# Reviewing a minibinder against Pseudomonas Rof

This site on the Pseudomonas protein Rof posed a mixed chemical problem: acidic and polar groups, which are costly to bury without partners, lay beside hydrophobic side chains that a binder could cover.

Target sequence: MNDSYQPIACDLYDYLEIACLHHYQLRIELTDGSELEAEAVNTAITANKEEFFVVRGTGGEQRLRMDRLLAITPLDAGASFGRVLLGNARC

Starting 89-residue binder: SLIRRQMNARIAVLPQISKRNFDEAKRLLNQAKNEVAAAGLGEKTEGLKKKLFSVISEAIKVSPKDIYEMREKMRQMRQVINALHKAIQ

The target's helical region presented Y13, D14, E17 and L21, with N42, T43 and E51 on strands. Binder helices 1 and 4 faced this surface.

All structures and effects described here came from computation, not experiment. Each variant was compared with the baseline, the best design up to that point, and mutations always refer to the binder.

## R75P/I81K

On helix 4, R75 hydrogen-bonded to target T43, and I81 lay against target L21. The baseline was predicted to remain by far the better binder. The variant could not be placed reliably. Proline may have disrupted the helix, and lysine brought charge to a hydrophobic contact.

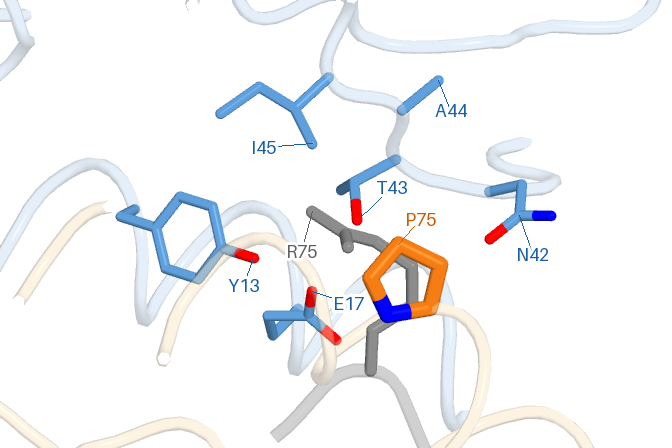
R75P near target Y13, E17 and T43, with the old side chain gray, the new one orange and target residues blue. These views use one predicted model apiece and draw its polar contacts as dashes; the description keeps to bonds found in a majority of the models.

## R10Y/R71E

Binder R10 grazed target L21, while R71 met target Y13, the I8 backbone and, through a salt bridge, E51. With these mutations, the binder was expected to bind far less tightly. No dependable complex emerged, plausibly because the new glutamate repelled E51.

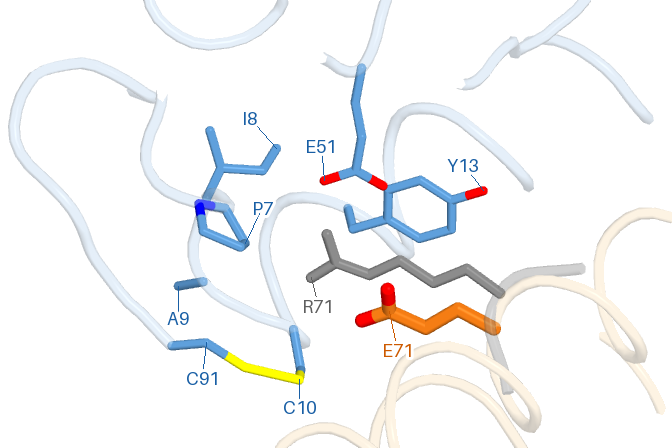
R71E overlaid on the earlier pose, near target I8, Y13 and E51.

## M7A/R10I

On helix 1, M7 rested on target H22, and R10 skimmed target L21. The pair left predicted binding about the same. A7 only brushed L21 and I10 settled against it, while binder Y68 and R71 lost backbone hydrogen bonds. Gains and losses may have cancelled, and the baseline stayed.

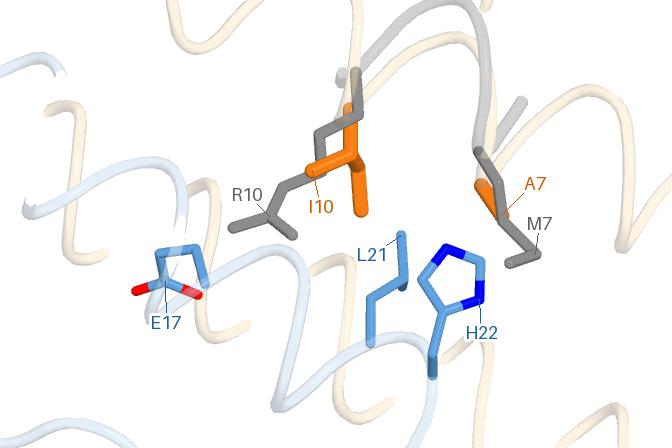
M7A/R10I beside target E17, L21 and H22.

## L14K/M74N

Binder L14 lightly touched target E17, and M74 covered target Y13. The model indicated a worse binder. K14 reached target D14, but N74 had no lasting contact. Losing nonpolar cover for the tyrosine ring may have outweighed any benefit from the new charge.

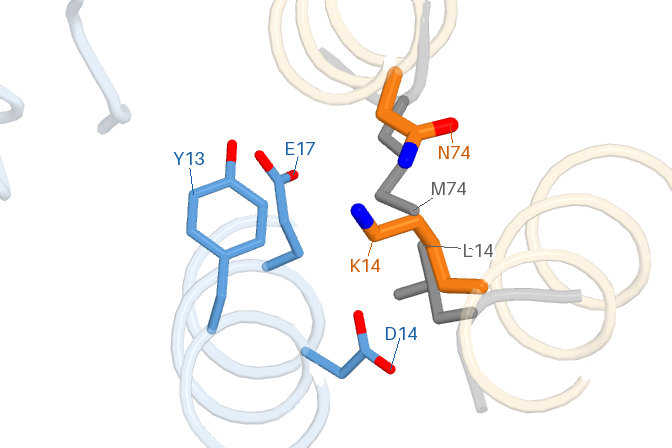
M74N and L14K around target Y13, D14 and E17.

## I11H/R75M

Binder I11 sat against target L21, and R75 bonded to target T43. Predicted affinity fell far below the baseline, with no trustworthy binding geometry. Methionine could not supply arginine's hydrogen bonds, and histidine was probably a poorer partner for leucine.

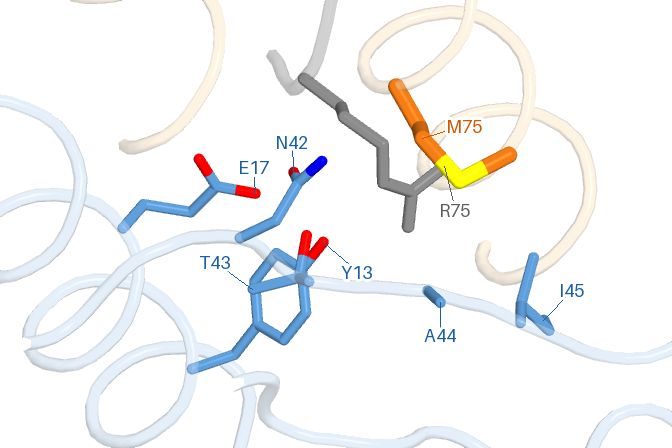
R75M near target Y13, E17 and T43.

## L14R/R78W

Binder L14 grazed target E17. R78 formed a salt bridge with that glutamate, hydrogen-bonded to target N42 and lay across C20 and L21. The baseline was predicted to outperform this variant by a wide margin. Its placement was uncertain, perhaps because a bulky, neutral indole could not reproduce R78's polar network.

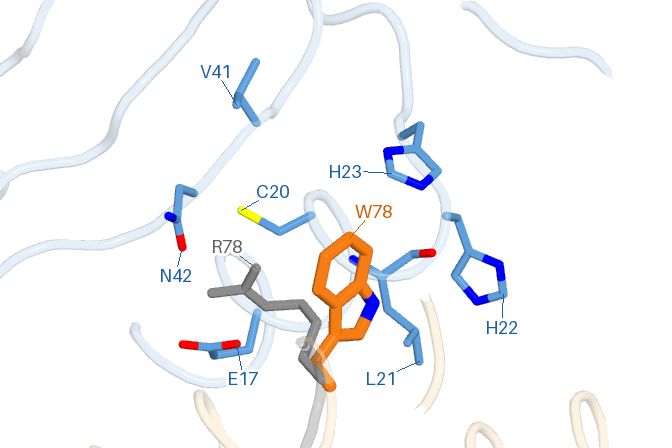
R78W overlaid on the earlier pose, among target E17, C20, L21 and N42.

## R71K/R75K

These helix 4 arginines engaged target E51 and T43, respectively. With lysines, the binder was expected to bind far less tightly, and no reliable arrangement was found. Since charge was preserved, at least one position probably needed arginine's reach or its flat, hydrogen-bonding guanidinium group.

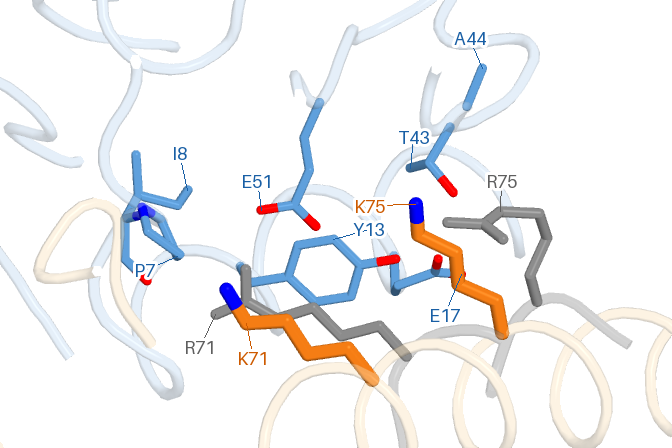
R71K/R75K overlaid on the earlier pose, near target Y13, T43 and E51.

## R71V/N82S

R71 paired with target E51, while binder N82 brushed target C20, L21 and H23. The mutations made predicted binding much weaker and left the pose unresolved. Valine's inability to form the salt bridge seemed the likelier cause, though N82S was not tested separately.

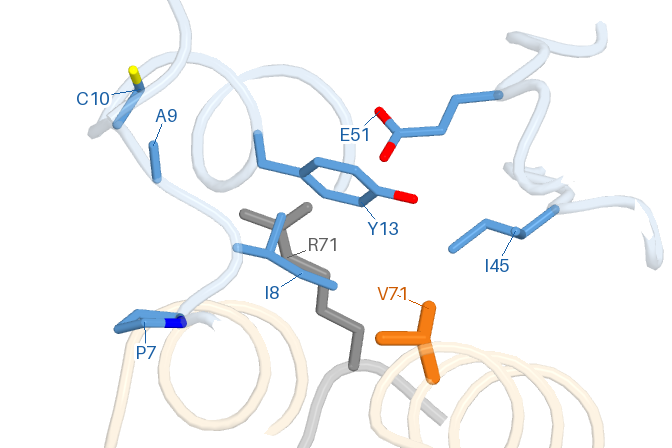
R71V near target I8, Y13 and E51.

## M7W/I81F

Binder M7 contacted target H22, and I81 contacted target L21. The model pointed to a better binder, which became the baseline. W7 spanned L21 and H22, and F81 kept the L21 contact, so larger aromatic surfaces may have covered this patch more fully. Elsewhere, binder L14 met target E17, S18 met target C10, and R78 bonded to the target V41 backbone, while Y68 left target P7 and K49.

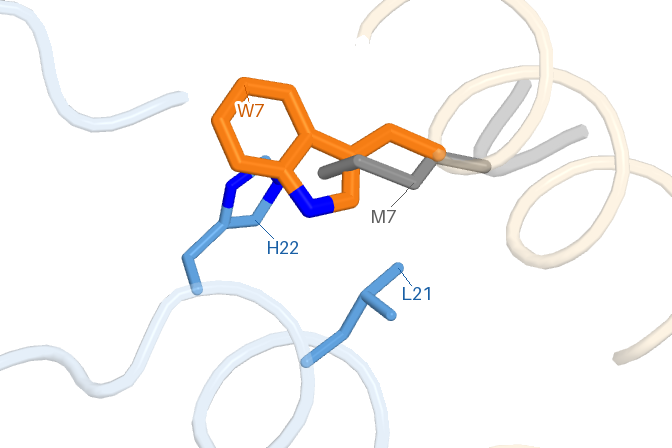
M7W beside target L21 and H22.

## R10Y/Y68F

Binder R10 now leaned on target L21, and Y68 on target I45. Predicted affinity declined from the baseline. Y10 kept L21 and hydrogen-bonded to target E17, while F68 touched target I45 and K49. The contacts did not explain the decline, although removing Y68's hydroxyl may have carried a cost.

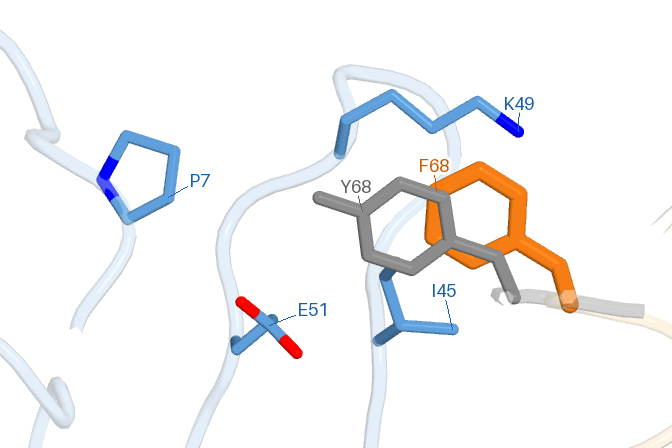
Y68F among target P7, I45, K49 and E51.

## W7R/R78V

W7 covered target L21 and H22, while R78 linked target E17, V41 and N42. The baseline was predicted to stay the better binder. R7 found no stable partner, V78 merely rested on N42, and the binder shifted, making new helix 1 contacts with target C10 and D14. Losing the salt bridge and cover over L21 probably loosened the original arrangement.

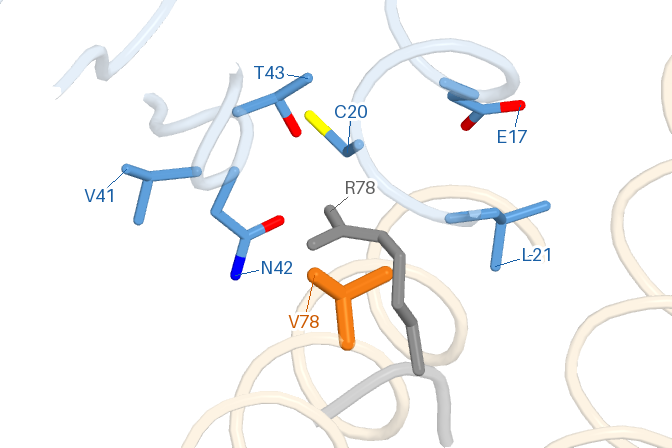
R78V near target E17, L21, V41 and N42.

## I11T/L14M

Binder I11 lay against target I18 and L21, and L14 against target D14 and E17. With these mutations, the binder was expected to bind far less tightly. M14 retained its partners, but T11 only skimmed I18, L21 and H22, suggesting that a smaller, polar residue left this hydrophobic spot underfilled.

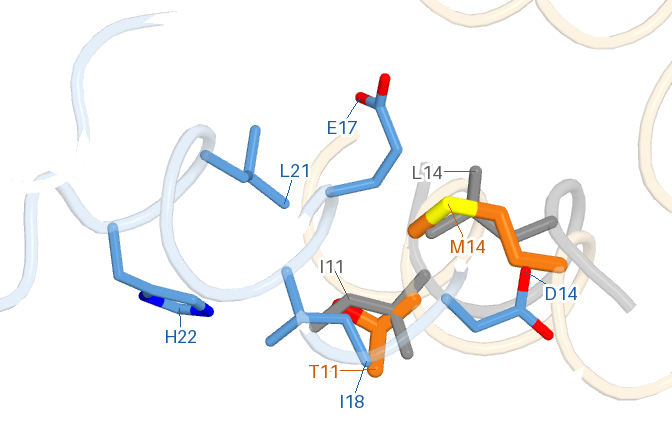
L14M and I11T beside target D14, E17, I18 and L21.

## L14I/F81Y

Binder L14 touched target D14 and E17, and F81 touched target L21. The pair made predicted binding much weaker. I14 kept only D14, and Y81 had no persistent contact. Binder W7, R10 and R78 also lost interactions, though Y68 gained some. Isoleucine's branching or tyrosine's hydroxyl may have disturbed the fit.

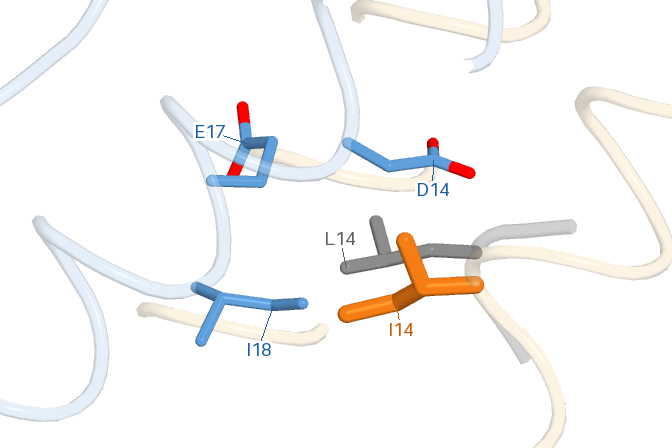
L14I near target D14, E17 and I18.

## Y68N/R71T

Binder Y68 rested on target I45, while R71 met target Y13 and E51. The model indicated a far worse binder, without a credible pose. The shorter, neutral replacements probably sacrificed both aromatic packing and the salt bridge.

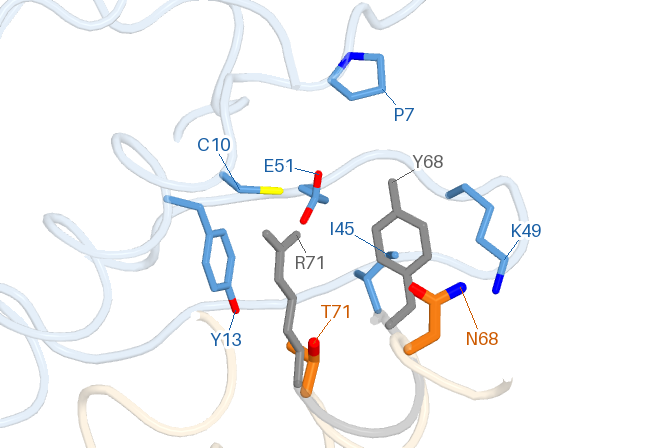
R71T and Y68N overlaid on the earlier pose, near target Y13, I45 and E51.

## W7K/R10Y

W7 contacted target L21 and H22, and binder R10 also touched L21. Predicted affinity improved on the baseline, and both mutations were carried forward. K7 kept L21, presumably through its aliphatic stem, while Y10 lay against L21 and hydrogen-bonded to target E17. Tyrosine seemed suited to this boundary between nonpolar and acidic surface, but it had made the same contacts in the weaker R10Y/Y68F, so its benefit was uncertain.

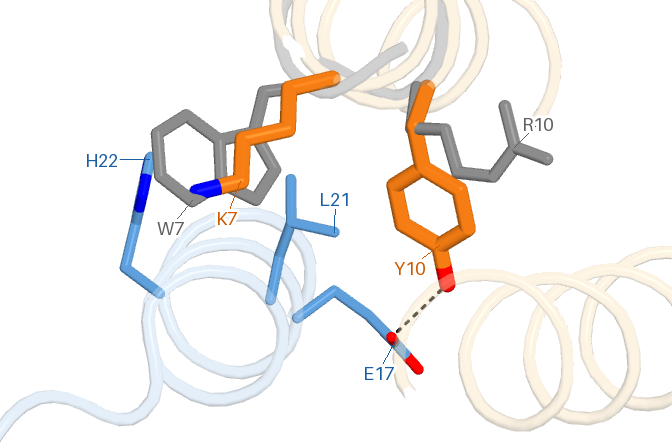
W7K/R10Y beside target E17, L21 and H22.

## K7L/R75H

Binder K7 touched target L21, and R75 hydrogen-bonded to target Y13 and T43. The baseline was predicted to remain much the better binder. L7 covered L21 and target H22, and H75 kept arginine's partners while adding target E17. However, binder Y10 lost its E17 bond and I11 left L21. Those losses, or the removal of positive charge near an acidic surface, may have dominated.

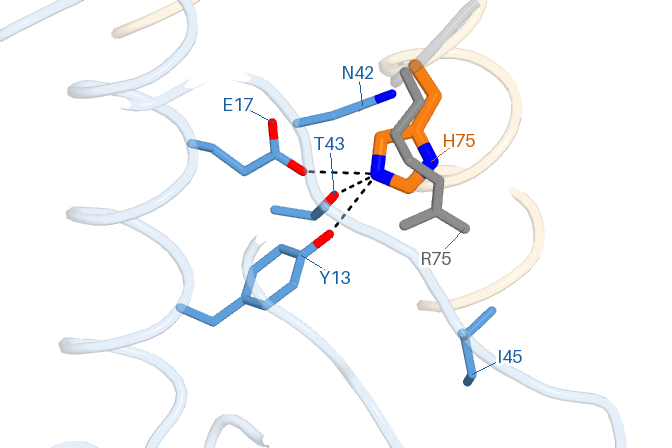
R75H among target Y13, E17 and T43.

## P15K/E69D

Binder P15, on helix 1, grazed target D14, while E69, on helix 4, had no regular partner. With these mutations, the binder was expected to bind more tightly, and the variant became the baseline. K15 still only grazed D14, D69 remained unengaged, and binder L14 lost its D14 contact. Contacts did not account for the gain, though a steadier helix or added charge near D14 might have helped.

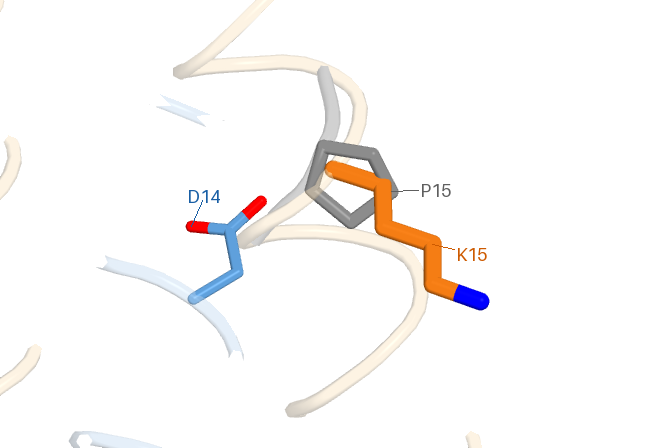
P15K beside target D14.

## The resulting design

The best design carried M7K/R10Y/P15K/E69D/I81F. It was predicted to bind far better than the start, with a confidently modelled interface.

Final sequence: SLIRRQKNAYIAVLKQISKRNFDEAKRLLNQAKNEVAAAGLGEKTEGLKKKLFSVISEAIKVSPKDIYDMREKMRQMRQVFNALHKAIQ

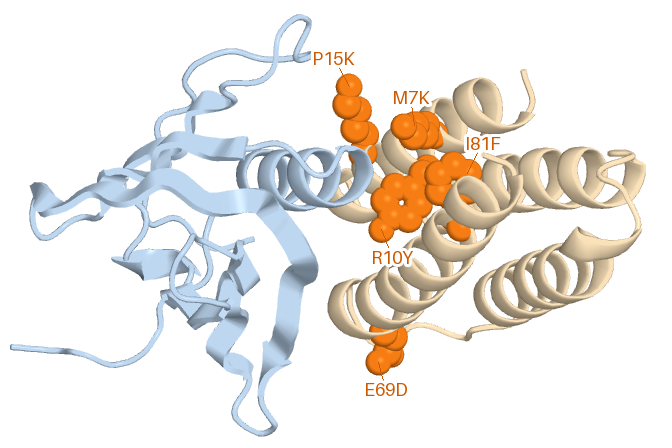
The final complex, with the target pale blue, the binder pale orange and side chains differing from the start as orange spheres.

## What the predictions favored

The predictions favored arginines along binder helix 4: R71 for target Y13 and E51, R75 for target Y13 and T43, and R78 for target E17, V41 and N42. Every variant replacing any of them fared worse, even with lysine, although no mutation was tested alone.

Around target L21, they favored hydrophobic cover from binder I11 and F81, with Y10 also reaching target E17. Binder position 7 was more permissive, accommodating tryptophan or lysine in improved designs. Binder L14 against target E17 and Y68 against target I45 were best retained, and lysine at binder position 15 accompanied a gain.

They argued against an acid facing target E51, proline within helix 4, and more polar residues at binder positions 11, 74 and 81.